The target was a bacterial dTDP-4-dehydrorhamnose 3,5-epimerase.

Target sequence: MIDGVLLTPLKRVYHPSGDILHAMKASSPGFHGFGEAYFSLIKKDFIKGWKRHNRLTLNLIVPVGSIRFVICDDRYKENNTPEFLDVIIDKDNYVRLTIPPGVWVCFKGLEETNLLMNIIAEEHDMAESDNIPLEAINFSF

Starting nanobody, numbered sequentially along the chain: QVQLQESGGGLVQPGGSLRLSCAASGSDFSLRALGWYRQPPGKQREWVATILKDGETLYADSVKGRFAISRDNAKNTVYLQMNDLKPEDTAVYYCNAEQDDDESWGQGTQVTVSS

Predicted starting complex, target first:
């Protein structure tokens, strides 16, 4: 488990007209206040990333589809190899993924339609994040 | 909204050197990761090097120790110094700028390494 990453089980409540999927409460672990929430779509077999936030904690929820998240922690790489976390989030593993600042993340869509929501404590700021190509980190998908 | 234009390509002998430049116009150059990619004849485009906004550099294994990427934010320019060139370095070289999902590409400059 990567230091600071949380996988928090979320409640999914059956209803005959459509289920209720819980997402985030102010009391939830990983919540640092509200600045912005947005949805991101990803098509089957496409990969977005790697992205690193240098200040913001991410809280990611997957209400539709199936998304594989790969997290690379190279914060302590001076004498250690990078640490990886590889998790699929979907209806069969409905959790909120909390990602601390300073680690790299990418994600891959596994179904025809895949939707995530990201909740962050400040409005989006290009200055606090970085992008690198998928090839720049040695990981076999 | 970044427009990119590469220059500095050409014909060089094995063991030689070239310096590629990529001039950027538009906003937010200093906020972007900048990179070089190349497309060898008959092959898919491949990543060569990236430089982050803080100056951290990353290289493909095939060019480590031979190529050096740098940036000059005052001139809105990224460079690729290519040393000890080999025939397998022959490709069209493309400059890239990326932040979030906003990605821009140059039109490419040909580098040919041949005796």
């Amino acid at each position: 488990m990567i230091d600071g990453v949380l996988l928090t089980p979320l409640k999914r409540v059956y209803h005959p007209s459509g289920d209720i999927l819980h997402a985030m409460k102010a009391s939830s672990p990983g919540f640092h206040g509200f600045g912005e929430a947005y949805f991101s779509l990803i098509k089957k077999d496409f990969i977005k990333g790697w992205k690193r936030h240098n200040r913001l904690t991410l809280n990611l929820i997957v209400p539709v589809g199936s998304i594989r998240f790969v997290i690379c922690d190279d914060r302590y790489k001076e004498n250690n190899t990078p640490e990886f976390l590889d998790v699929i989030i979907d209806k069969d593993n409905y959790v909120r993924l909390t990602i601390p600042p300073g680690v790299w993340v990418c994600f891959k869509g596994l179904e025809e339609t895949n939707l995530l929501m990201n909740i962050i404590a400040e409005e989006h700021d290009m200055a606090e994040s970085d992008n690198i190509p998928l090839e720049a980190i040695n990981f076999s998908f | 909204q970044v427009q990119l234009q590469e220059s500095g390509g050409g014909l060089v002998q094995p063991g030689g050197s070239l310096r590629l430049s990529c001039a950027a116009s538009g906003s937010d150059f200093s906020l972007r990761a900048l990179g070089w990619y190349r497309q060898p004849p008959g092959k898919q485009r491949e990543w060569v090097a990236t430089i982050l906004k803080d100056g951290e550099t990353l290289y493909a294994d095939s060019v480590k120790g031979r190529f050096a990427i740098s940036r000059d934010n005052a001139k809105n320019t990224v460079y690729l110094q290519m040393n000890d060139l080999k025939p397998e370095d022959t490709a069209v070289y493309y400059c890239n700028a990326e932040q979030d999902d906003d990605e821009s590409w140059g039109q490419g400059t040909q580098v040919t390494v041949s005796s």

The structures and effects described here are predictions from a structural model, plausible but never verified by measurement.

The Gln99Leu mutant, in the nanobody's CDR3, left computed binding essentially unchanged. Gln99 had rested against the target's Met126 and hydrogen-bonded to Ser129 and the Met126 backbone. Leucine kept only the packing, and the binder's Asp100 also lost its backbone hydrogen bond to target Asn131. Those polar contacts apparently added little, or a nonpolar neighbor for the methionine made up for them. The starting design remained the parent sequence.

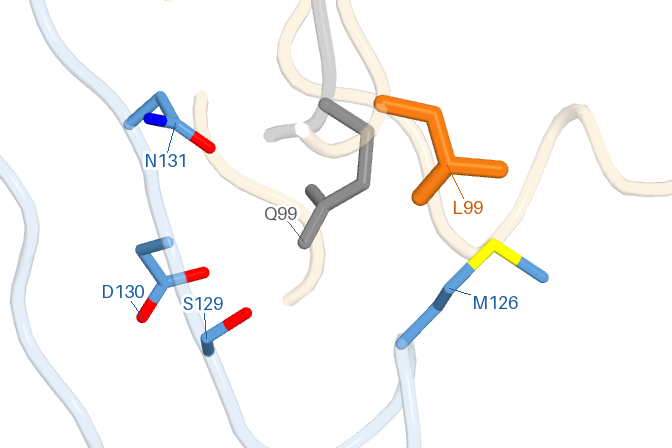
Gln99Leu beside target Met126, Ser129, Asp130 and Asn131, with the old side chain in gray, the new one in orange and target residues in blue. In every panel, a dashed line is a polar contact in that particular model; the text goes by what most predictions agree on, which may be fewer bonds.

Glu98Arg, also in CDR3, gave a predicted gain. The glutamate had simply lain against the target's Asn131. Arginine preserved that contact and added hydrogen bonds to the backbone of target Gly49 and Ile132, although the binder's Gln99 lost its bond to the Met126 backbone. A long side chain ending in hydrogen-bond donors can reach backbone carbonyls that a carboxylate cannot pair with, which probably explains the gain. This mutant became the parent sequence.

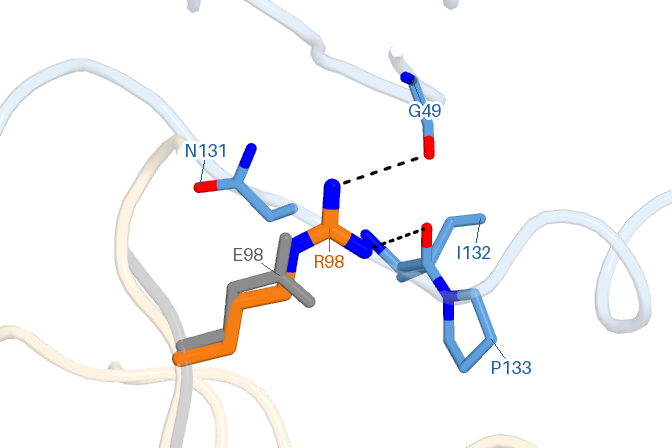
Glu98Arg with target Gly49, Asn131, Ile132 and Pro133.

With Asp100Asn, computed binding went down. In CDR3, Asp100 had formed a salt bridge with the target's Lys51, a hydrogen bond to His124 and a backbone hydrogen bond to Asn131. Asparagine still hydrogen-bonded to all of these and reached Ser129 too, but it had no charge to pair with the lysine. The binder's Arg98 also lost its bond to target Gly49. Since the two side chains are nearly the same shape, the missing charge was the likeliest cause. Asp100 was retained.

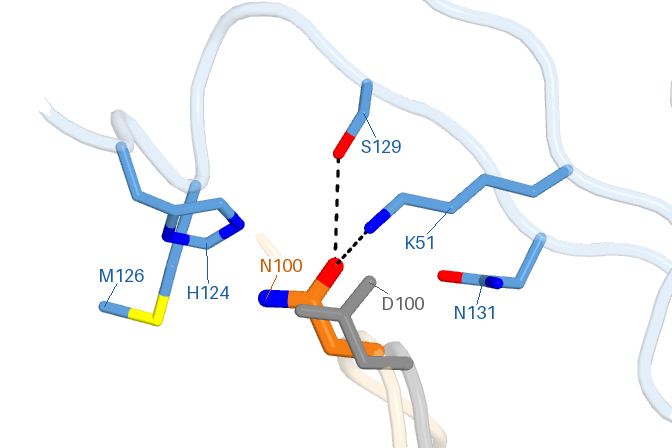
Asp100Asn among target Lys51, His124, Met126, Ser129 and Asn131.

Combining Leu52Tyr in CDR2 with Arg98Ser and Asp100Ser in CDR3 produced a large predicted loss. The mutant could not be placed reliably on the target, so its contacts were unknown. In the parent sequence, Leu52 had sat against target Trp104, Asp130 and Ile132. Tyrosine may have crowded that spot, while the short, neutral serines would be unlikely to replace the reach of Arg98 or the salt bridge of Asp100. No single substitution could be blamed, and none was kept.

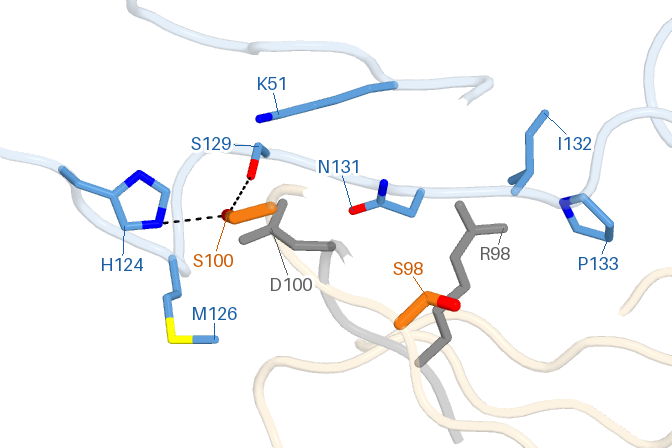
Asp100Ser and Arg98Ser with target Lys51, His124, Asn131, Ile132 and nearby residues.

The mutant carrying Asp28Asn and Leu31Met in CDR1 and Leu52Ala in CDR2 was a much poorer predicted binder. Position 28 only grazed the target's Met126 before and after. Met31 kept the leucine's contact with target Ala127 but not with Met126, and Ala52 made no stable contact with the target at all. The binder's Glu56 lost its salt bridge to target Arg52, and Arg98 no longer lay against Asn131. New hydrogen bonds from binder Lys53 to the Met126 and Ala127 backbone, and a contact between binder Asp101 and target Lys48, did not compensate. Reduced nonpolar packing was a plausible cause, though the substitutions were not tested separately. The parent sequence stayed as it was.

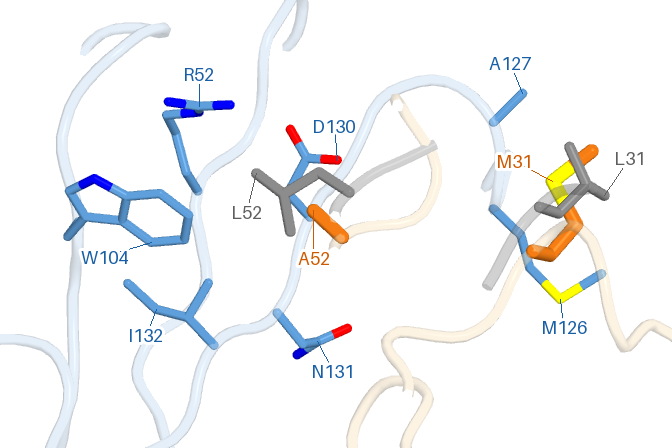
Leu52Ala and Leu31Met with target Trp104, Met126, Ala127, Asp130, Ile132 and their neighbors.

Asp100Gln was computed to be unfavorable and was dropped. Glutamine kept the hydrogen bonds to the target's His124 and Asn131 and packed against His124 and Met126, but the salt bridge to Lys51 disappeared. As with asparagine, the binder's Arg98 let go of target Gly49. Amides of both lengths had now fallen short, suggesting that this position needed a negative charge more than extra contact.

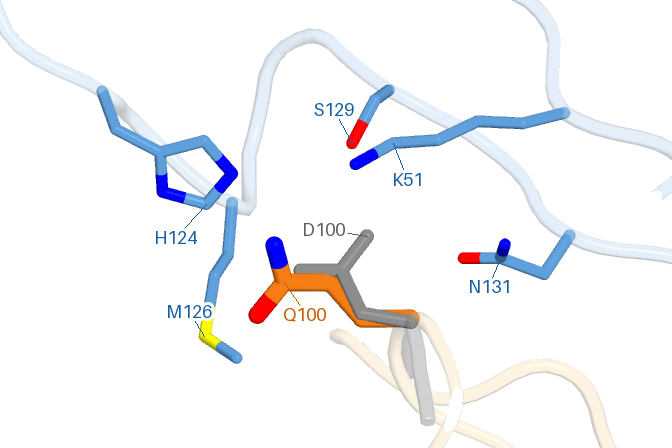
Asp100Gln near target Lys51, His124, Met126, Ser129 and Asn131.

Computed binding fell sharply when Lys53Ser and Glu56Asp in CDR2 were combined with Asp100His. No dependable bound arrangement emerged for this mutant. Each of the original residues had formed salt bridges: binder Lys53 with target Asp130, Glu56 with target Arg52 and Lys77, and Asp100 with target Lys51. Removing two of the charges and shortening the third side chain may have disrupted that pairing, but the individual effects could not be separated. The substitutions were discarded.

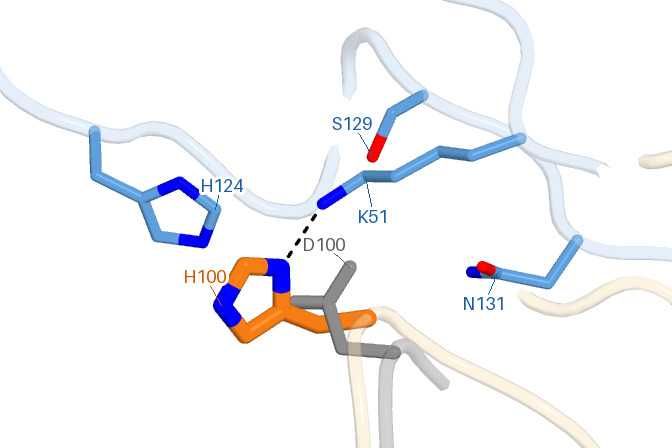
Asp100His with target Lys51, His124, Ser129 and Asn131.

Gln99His made a better predicted binder. Both glutamine and histidine packed against the target's Met126, so the visible differences lay nearby. The binder's Arg32 came into contact with Met126, while Asp100 gained packing against target Lys51 and a further hydrogen bond to Asn131, giving up its bond to His124. The flat, rigid ring may have helped seat the surrounding residues, although the contacts at position 99 did not themselves explain the gain. His99 joined Arg98 in the parent sequence.

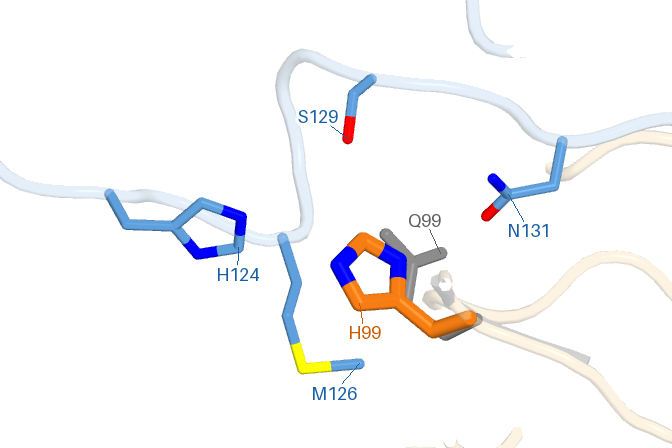
Gln99His beside target His124, Met126, Ser129 and Asn131.

The CDR2 substitution Leu52Ile was computed to be about neutral. Isoleucine still touched the target's Asp130 but lost the leucine's contacts with Trp104 and Ile132, while the neighboring binder residue Lys53 gained a hydrogen bond to the Ala127 backbone. The position seemed to tolerate a differently branched side chain of the same size. Leucine stayed in the parent sequence.

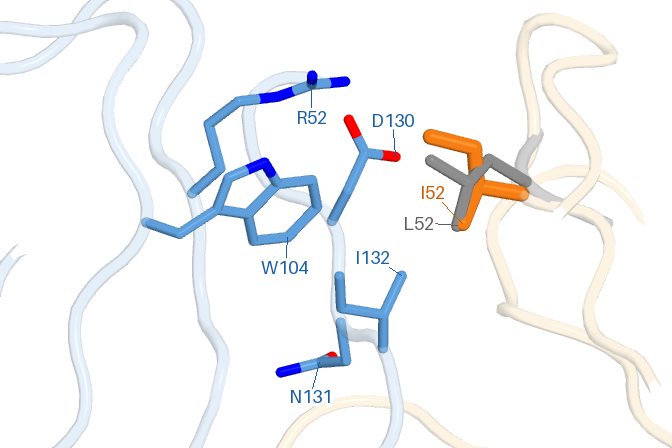
Leu52Ile with target Arg52, Trp104, Asp130, Asn131 and Ile132.

His99Leu was expected to hurt binding. Leucine packed against the target's Met126 as histidine had, but the binder's Asp28, Leu31 and Arg32 all lost contact with that methionine. Asp100 picked up contacts with target His124 and Met126, evidently without making up the difference. Leucine had earlier been level with glutamine, and histidine now ranked above both, perhaps because its ring let CDR1 close in around Met126. His99 was kept.

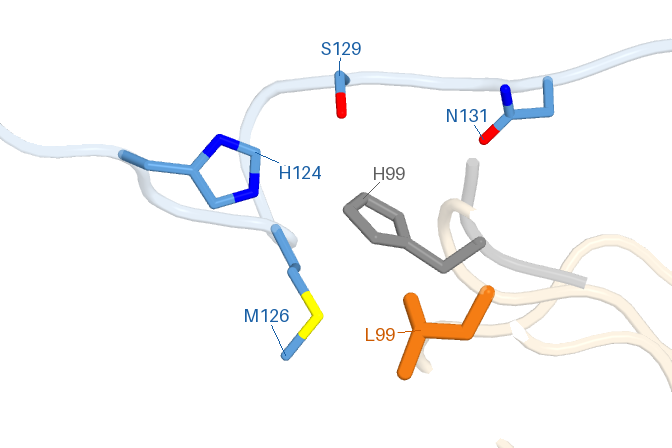
His99Leu near target His124, Met126, Ser129 and Asn131.

Asp28Glu, in CDR1, made no appreciable difference to predicted binding. Either acid rested against the target's Met126, and no other contact changed. With no salt bridge to form, the longer side chain presumably had nothing to gain. The substitution was not carried forward.

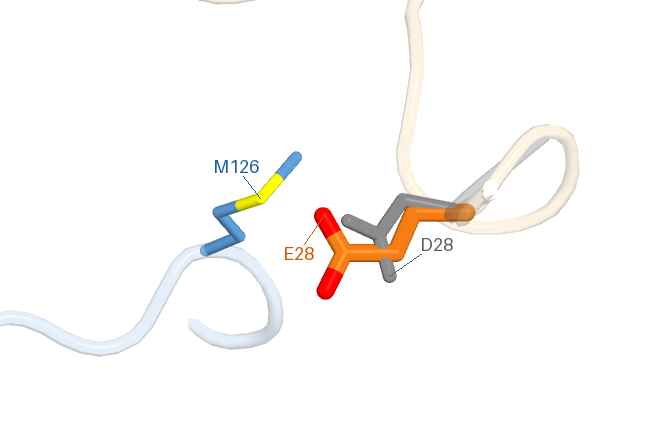
Asp28Glu next to target Met126.

Computed binding held roughly steady with Thr50Trp in CDR2. Threonine had touched only the target's Pro133, whereas tryptophan also packed against Ile132 and hydrogen-bonded to the Asn131 backbone. However, the binder's Leu52 lost contact with target Trp104, and Arg98 lost its bond to the Ile132 backbone. The large ring appeared to gain its contacts at its neighbors' expense, and the parent sequence kept threonine.

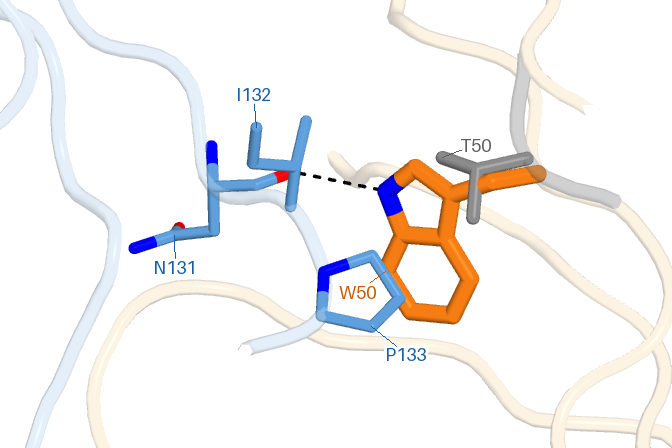
Thr50Trp against target Asn131, Ile132 and Pro133.

Lys53Phe brought a large predicted loss. This CDR2 lysine had packed against the target's Ala127, hydrogen-bonded to the Ser129 backbone and formed a salt bridge with Asp130. Phenylalanine retained only the packing. The binder's Asp54 now lay close to the like-charged Asp130, and Arg98 lost its bond to target Ile132. The lysine's positive charge had probably both anchored the loop and eased repulsion between those acids. The mutant was set aside.

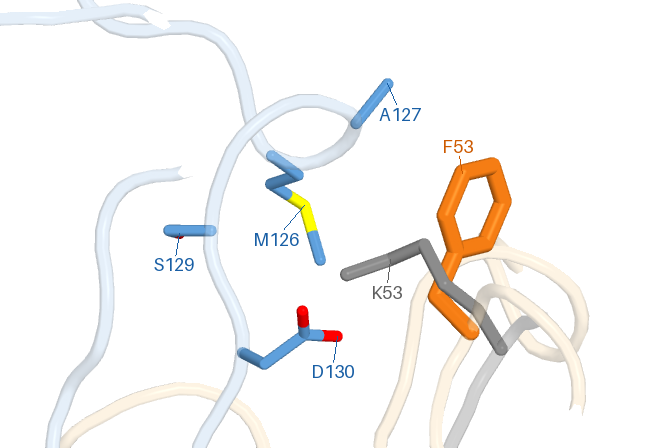
Lys53Phe with target Met126, Ala127, Ser129 and Asp130.

Together, Asp28Asn and Ala33Ser in CDR1 and Leu58Trp in CDR2 were computed to be favorable. Asn28 packed against the target's Met126 as the aspartate had. Ala33 had only brushed target Asn131, while the serine hydroxyl could hydrogen-bond to its backbone. Leu58 had touched just Ile132, but tryptophan spread across the target's Trp104, Ile132, Ala136 and Ile137, a nonpolar patch well suited to a broad ring. The binder's Arg32 lost its contact with Met126. The wider packing and the new hydrogen bond were both plausible contributors, but neither was tested alone. All three substitutions entered the parent sequence.

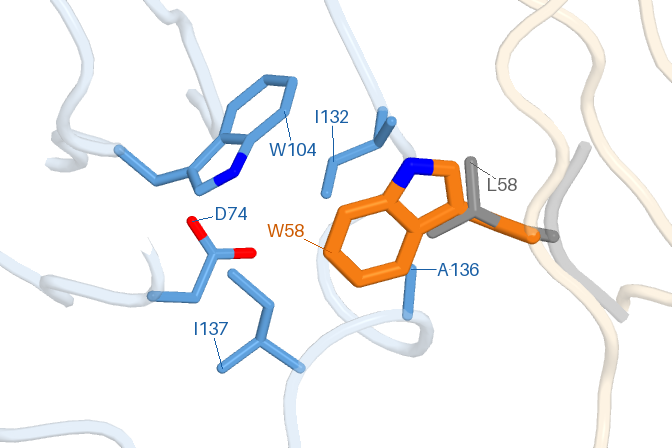
Leu58Trp with target Asp74, Trp104, Ile132, Ala136 and Ile137.

The Lys53Tyr mutant was a poorer predicted binder and was not adopted. Like phenylalanine, tyrosine kept the packing against the target's Ala127 but lost the hydrogen bond to Ser129 and the salt bridge to Asp130. Its hydroxyl found no partner on the target, which supported the inference that this site called for a positive charge.

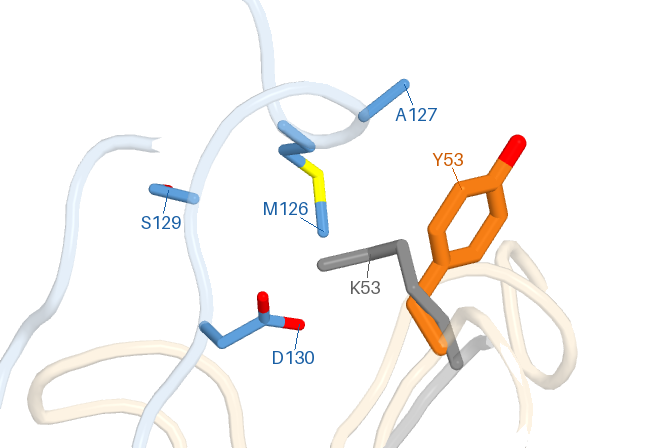
Lys53Tyr beside target Met126, Ala127, Ser129 and Asp130.

The best design overall carried Asp28Asn, Ala33Ser, Leu58Trp, Glu98Arg and Gln99His. It was a far better predicted binder than the starting nanobody, and its interface was modelled with confidence.

Final sequence: QVQLQESGGGLVQPGGSLRLSCAASGSNFSLRSLGWYRQPPGKQREWVATILKDGETWYADSVKGRFAISRDNAKNTVYLQMNDLKPEDTAVYYCNARHDDDESWGQGTQVTVSS

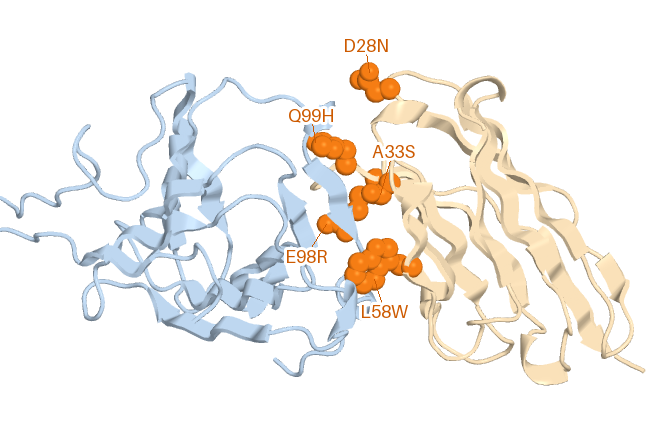
The whole final complex, with the target in pale blue, the binder in pale orange and the side chains that differ from the start as orange spheres.

Against this target, the predictions favored a binder that followed the stretch from Met126 to Ile137 and matched the charges around it. The clearest preferences were for binder Lys53 opposite target Asp130 and binder Asp100 opposite target Lys51, with further salt bridges from binder Glu56 and Asp101 to target Arg52 and Lys48. Position 98 did better with arginine, a long donor that reached the target backbone at Gly49 and Ile132. Position 99 did best with histidine, which packed against target Met126 alongside binder Asn28 and Leu31.

The favored design also covered the target's nonpolar surface, with framework Trp47 and CDR2 Thr50 at Pro133, a medium-sized aliphatic residue at position 52 near Trp104, and a broad ring at position 58 over Trp104, Ile132, Ala136 and Ile137. That ring was supported only as part of a combination, as was the small hydroxyl at position 33 that bonded to target Asn131. The predictions argued against aromatic residues at binder position 53, neutral amides at 100, and changes that stripped out several salt bridges or packing contacts at once. Extra bulk at position 50 and a longer acid at 28 brought no computed benefit.